A binder for this site has to cover a few hydrophobic side chains while accommodating the charged ones around them, many of them acidic, on a surface made of helices and loops. The target is YcfA, a predicted RNA binding protein from Bacillota with a dsRBD-like fold, in the HicA-like mRNA interferase family. The binder is a 122-residue nanobody.

Target sequence: MAGVDKIVDKMKRQPNNISFPEAKKVLEKYGYEEKRSKGSHHIFKNPDTKDRMPLPRQSPLKPYLVRDVLKRIGEE

Starting nanobody: EVQLLESGGGEVQPGGSLRLSCAASGFITSYDIMSWYRQAPGKQREWVSTIIGPNNTLYAESVKGRFTISRDNAKNTLYLQMSSLRAEDTAVYYCAKSVKLSLTNLGFVESWGQGTLVTVKP

The predicted pose of the binder on its target:
Amino acid sequence: MAGVDKIVDKMKRQPNNISFPEAKKVLEKYGYEEKRSKGSHHIFKNPDTKDRMPLPRQSPLKPYLVRDVLKRIGEE
Amino acid sequence: EVQLLESGGGEVQPGGSLRLSCAASGFITSYDIMSWYRQAPGKQREWVSTIIGPNNTLYAESVKGRFTISRDNAKNTLYLQMSSLRAEDTAVYYCAKSVKLSLTNLGFVESWGQGTLVTVKP
């Protein structure tokens, strides 16, 4: 939990320096589950809200994806 | 671990209002997932509302438009403002802190309060 909070702070401070594993940890805390997908994209789905976020397995993630994560968790 | 203590429950007429408070003994932040649940006699505990950031609030359909969850981080306190109360809102209300957001899987709740009873007279 504390580690995820630090990642959220890092997303705000350094949106150009966030890895796929960091974003995955954040999404999972906020109710998203990684669904298997083919190729370079992993689909995260929230079973409570039915929201889906495709996230490429890239590090660092492009900043617009990091901002999209922040928006979905209520921090943007 | 954070200890949680609810207050503000009581007896109210239909259409009335009540404000529940949940005092936390430890540090809570806007990143913490804080929720209200309720349990009517003979029923399973059900989700009511969650707050997980300054602007991210979620409500069960049955309470949407009537209940408002809020948080005062300076006072380490979570609130549930209830209005337009109905007989079916009668329940013990529980404050909860969760490690992971899941509305139906209570196994992710790390701390529960002791509960406060709300009774809406018929």

Numbering runs sequentially along each chain and follows no antibody scheme. All structures and effects here are computed: a model's assessment of the predicted interface, rather than an experiment, decides each outcome.

At the start, the binder's CDR1 lays Y31 against target D5, V8 and D9, and I33 against target K29. In CDR2, I52 meets target Y30, and N56 reaches target I73 and G74. CDR3 runs past target E28, K29 and Y30 to the loop residue D48. Each edit is made on the best design so far, called the parent sequence, and compared with it.

## Trial 1: N56F

N56F, in CDR2, is predicted to be neutral. The asparagine hydrogen bonds to the backbone of target I73 and rests against target G74. Phenylalanine cannot make that bond and leans on I73 instead, while binder P54 and L58 pick up contacts with target E75 and T49, respectively. The gains appear to offset the loss, and the edit is not kept.

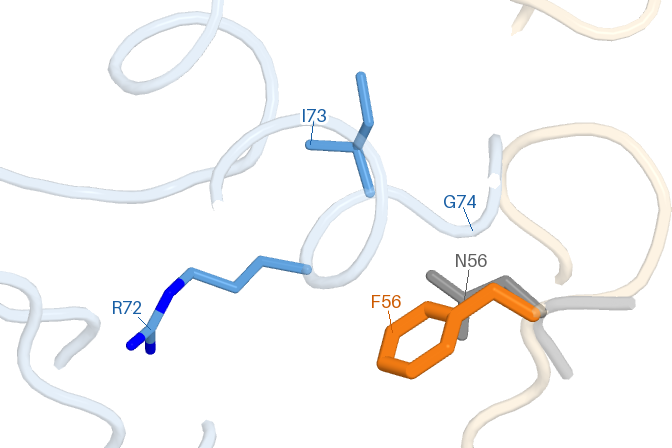
N56F beside target R72, I73 and G74, with the old side chain in gray, the new one in orange and target residues in blue. Each close-up shows one of several predicted models, with close polar atoms joined by dashes; the discussion ignores those that don't recur across predictions.

## Trial 2: K100V

With K100V in CDR3, predicted affinity stays about level. Lysine lies along target E28 and K29, whereas the shorter valine only grazes them and target G31. Giving up both the charge and that packing has little effect, which suggests that this side chain contributes little overall. The parent sequence keeps K100.

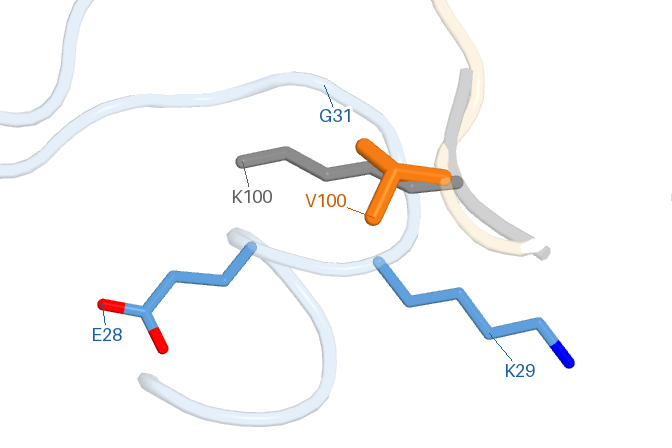
K100V with target E28, K29 and G31.

## Trial 3: N56L

N56L makes the nanobody more likely to bind, by the model. Leucine gives up the hydrogen bond to target I73 and only brushes target R72, I73 and G74. Its neighbor, binder N55, now settles against G74 and hydrogen bonds to it, including a backbone-to-backbone link.

Since phenylalanine brings no benefit here, hydrophobicity alone is a poor explanation. More plausibly, leucine lets CDR2 sit better against the target's C-terminal tail. N56L joins the parent sequence.

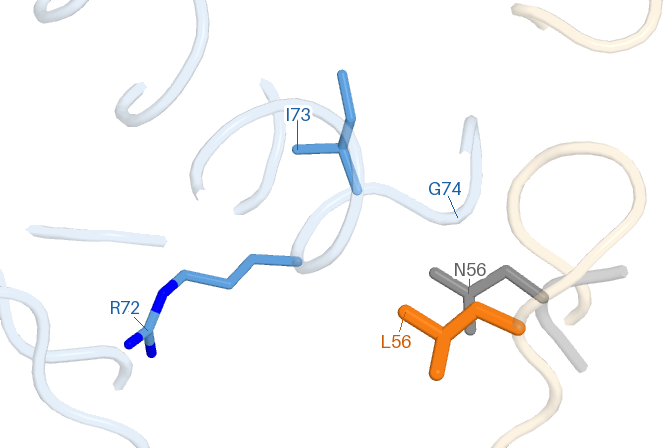
N56L next to target R72, I73 and G74.

## Trial 4: V99E

The predicted effect of V99E, in CDR3, is neutral. Valine is only just in reach of target M1 and K29, and glutamate stays similarly marginal to K29. Elsewhere, binder N55 gains hydrogen bonds to target E75 and binder L56 meets target Y30, but binder Y31 loses its hold on target D9 and its backbone hydrogen bond with K29. These shifts may cancel, and V99 stays.

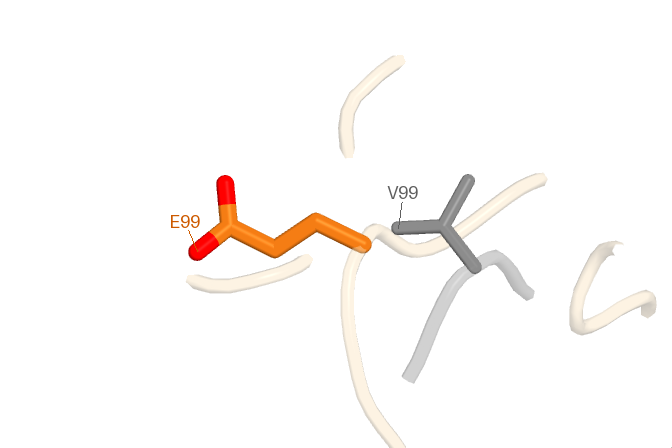
V99E, with no target residue near enough to be drawn.

## Trial 5: G53D

Predicted affinity falls sharply with G53D. This CDR2 glycine makes glancing contact with target G74 and E75, and the variant has no reliable bound arrangement from which to read new contacts. A likely cause is that aspartate adds bulk and negative charge close to E75, though the loop may also need glycine's backbone freedom. The edit is dropped.

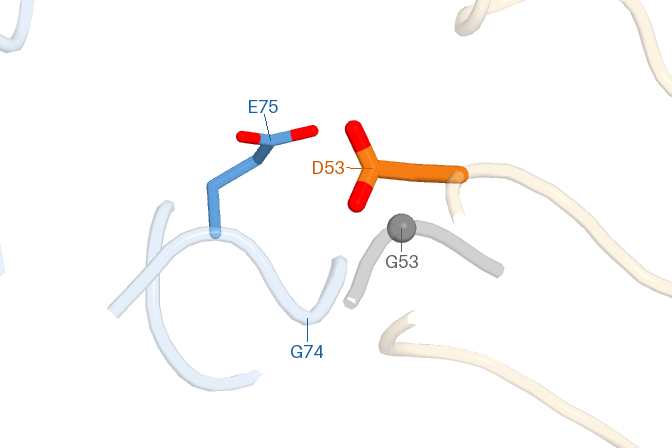
G53D near target G74 and E75.

## Trial 6: I33W

I33W, in CDR1, is predicted to be strongly deleterious. In the parent sequence, isoleucine sits against target K29 and Y30, where it suits the lysine's hydrocarbon stem and the aromatic ring. With tryptophan, the model cannot place the nanobody with confidence. The indole is probably too large for the space, and I33 is retained.

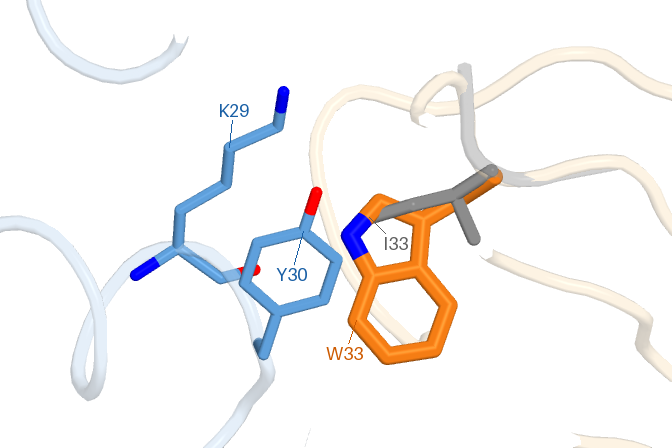
I33W laid onto the earlier design's pose, with target K29 and Y30.

## Trial 7: L103P

With L103P in CDR3, the design is less likely to bind, by the model. Leucine contacts target D48 and also hydrogen bonds to it through the backbone. Proline keeps the contact but loses the bond, as expected of a residue with no amide hydrogen. Binder N55 also lets go of target G74, and a new hydrogen bond from binder S30 to target E75 apparently fails to compensate. The parent sequence is unchanged.

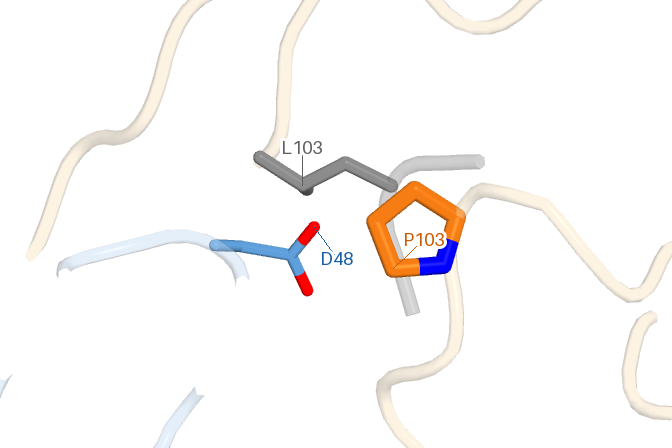
L103P beside target D48.

## Trial 8: L101D

L101D has a large negative predicted effect. This CDR3 leucine rests on target Y30 while its backbone pairs with that of target K29. No dependable complex emerges for the variant. Aspartate would replace a nonpolar contact with a charge that is costly to strip of water, and its shape may fit poorly too. The edit is discarded.

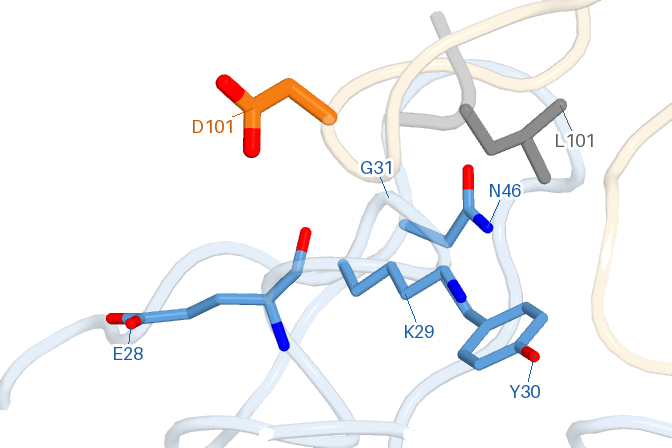
L101D laid onto the earlier design's pose, among target E28, K29, Y30, G31 and N46.

## Trial 9: L103Y

Predicted affinity rises with L103Y. Tyrosine preserves both the backbone hydrogen bond and the packing that leucine has with target D48. Farther off, binder I52 gains contact with target K29 and binder N55 hydrogen bonds to target E75, while binder Y31 loses contact with target D9 and E75. The ring may cover the D48 loop better, but these mixed changes do not clearly explain the gain. The parent sequence now carries N56L+L103Y.

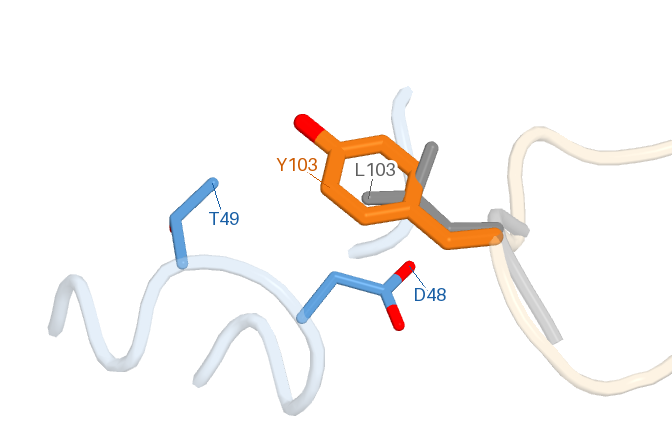
L103Y with target D48 and T49.

## Trial 10: P54K

P54K, in CDR2, is predicted to be beneficial. Proline lies against target E75, whereas lysine forms a main-chain hydrogen bond with the backbone of target G74. Binder Y31 recovers target D9, and binder S30 hydrogen bonds to E75. In exchange, binder N55 loses its bonds to E75 and binder I52 leaves target K29.

No salt bridge appears, so the benefit may owe more to freeing the backbone from proline than to adding a positive charge, although this edit cannot separate the two. P54K is carried forward.

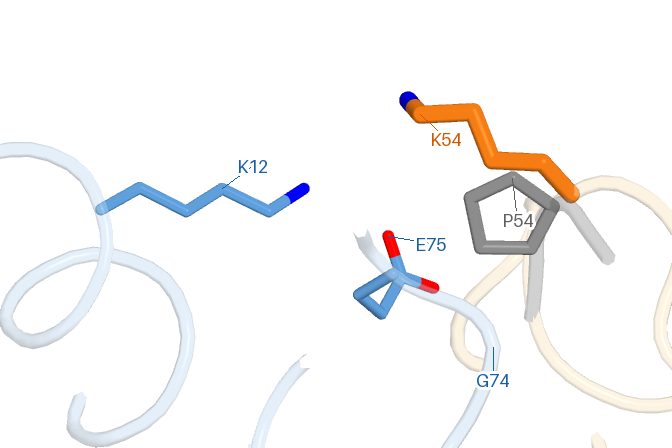
P54K with the old binder laid onto the new pose, showing target K12, G74 and E75.

## Trial 11: I52R

I52R leaves the nanobody far less likely to bind, by the model. This CDR2 isoleucine now spans target Y30 and I73, a hydrophobic patch on a largely polar surface. The arginine variant yields no trustworthy placement. Although acidic target residues lie nearby, a long, charged side chain presumably fits badly over the patch itself. I52 stays.

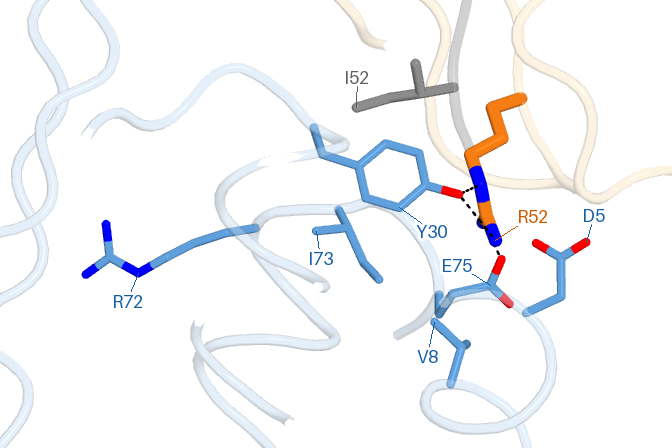
I52R among target D5, V8, Y30, R72, I73 and E75.

## Trial 12: L101V

For L101V, predicted affinity falls steeply. Leucine's contact with target Y30 and backbone bond to target K29 give way to a complex the model cannot settle on. Valine is nonpolar, so charge cannot be the whole explanation for this position's sensitivity. Being shorter and branched at the beta carbon, it may miss Y30 or disturb the backbone pairing. The edit is not kept.

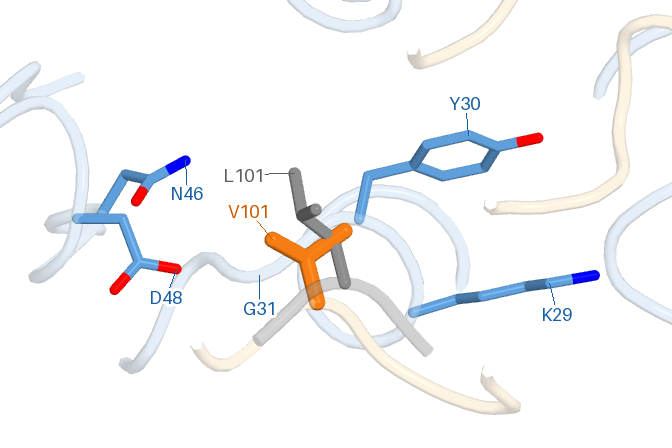
L101V with target K29, Y30, G31, N46 and D48.

## Trial 13: I52L

I52L leaves predicted affinity essentially unchanged. Leucine holds on to target Y30 but loses target I73, which binder L56 now contacts instead. Set beside the arginine result, this suggests that position 52 suits a medium-sized hydrophobic residue, with some latitude in shape. The parent sequence retains isoleucine.

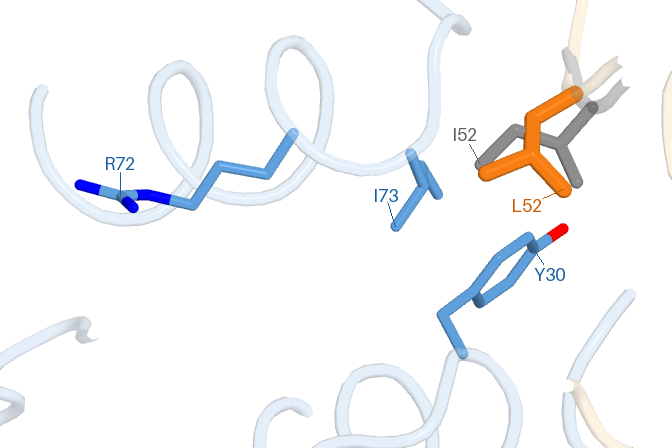
I52L beside target Y30, R72 and I73.

## Trial 14: L101I

The predicted effect of L101I is strongly negative. As with valine and aspartate, the bound arrangement is too uncertain to show what becomes of the contacts with target K29 and Y30. Isoleucine matches leucine in size and is similarly hydrophobic, which points to shape. Leucine's nonpolar fork, one carbon farther from the main chain, may be what lets it reach Y30 while the backbones pair. L101 remains.

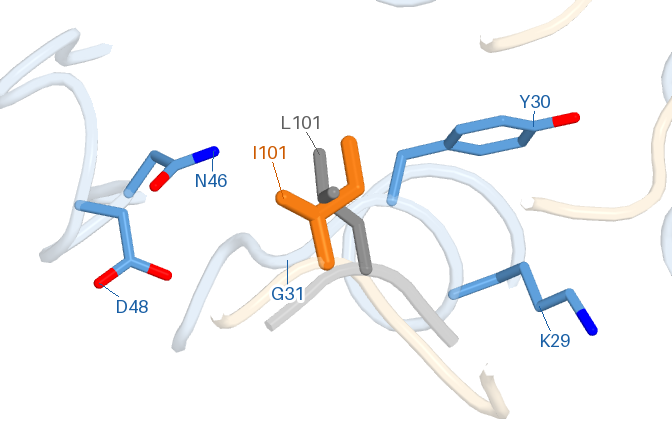
L101I with target K29, Y30, G31, N46 and D48.

## Trial 15: Y31E

Y31E, in CDR1, is predicted to be highly deleterious. Tyrosine lies across target D5, V8, D9 and E75, hydrogen bonds to target D9 and K12, and has a backbone hydrogen bond with target K29. Glutamate keeps only the packing against D5 and brings its negative charge close to D5 and D9. Binder I52 also loses target I73. Lost contact and repulsion probably both contribute, and the edit is rejected.

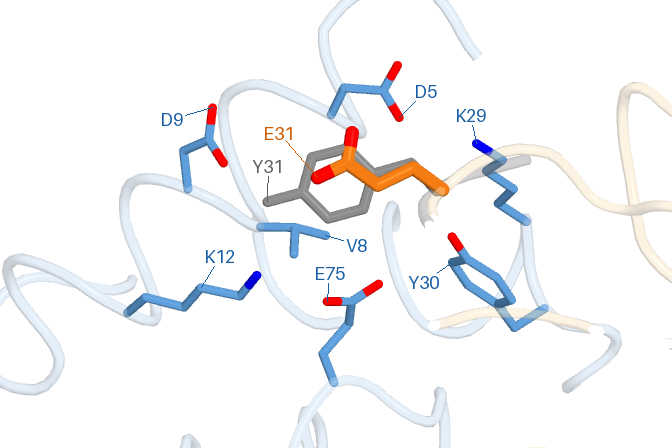
Y31E among target D5, V8, D9, K12, K29, Y30 and E75.

## Trial 16: Y103R

With Y103R, the design is much less likely to bind, by the model. Arginine keeps the backbone hydrogen bond and packing with target D48 and even adds a salt bridge to it, so the contacts do not explain the result. One possibility is that the ion pair does not repay the cost of desolvating and ordering a flexible side chain. Y103 is retained.

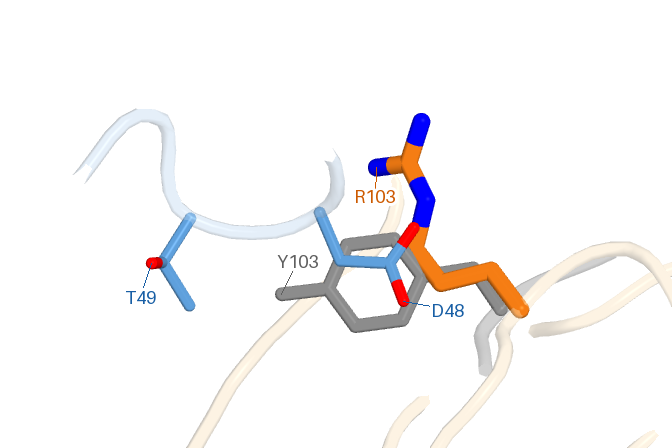
Y103R next to target D48 and T49.

## The resulting design

The best design overall is P54K+N56L+L103Y. Its interface is modelled with confidence, and its predicted affinity is far above that of the starting nanobody.

Final sequence: EVQLLESGGGEVQPGGSLRLSCAASGFITSYDIMSWYRQAPGKQREWVSTIIGKNLTLYAESVKGRFTISRDNAKNTLYLQMSSLRAEDTAVYYCAKSVKLSYTNLGFVESWGQGTLVTVKP

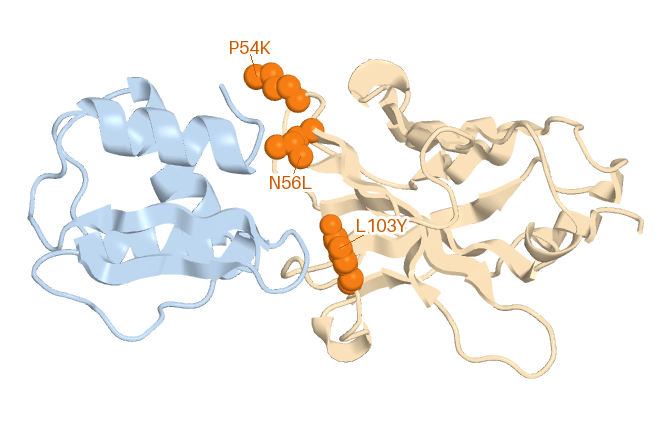
The whole final complex, with the target in pale blue, the binder in pale orange and the side chains that differ from the start as orange spheres.

## What this target wants from a binder

The predictions favor a closely fitted nonpolar core around target K29, Y30 and I73, supplied by binder I33, I52 and L101. Among the residues tried, only leucine serves at 101, either isoleucine or leucine serves at 52, and isoleucine is much preferred to tryptophan at 33. Beside this core, binder Y31 offers a ring and a hydroxyl to the target helix bearing D5, V8, D9 and K12.

The predicted gains come from the edges. In CDR2, glycine at 53, lysine at 54 and leucine at 56 accompany backbone pairing with target G74. In CDR3, tyrosine is favored at 103, with its backbone free to hydrogen bond to target D48.

The predictions argue against acidic residues at binder positions 31, 53 and 101, arginine at 52 or 103, and proline where the backbone can bond to the target. On this heavily charged surface, they appear to reward side-chain fit and backbone hydrogen bonding more reliably than simple charge pairing.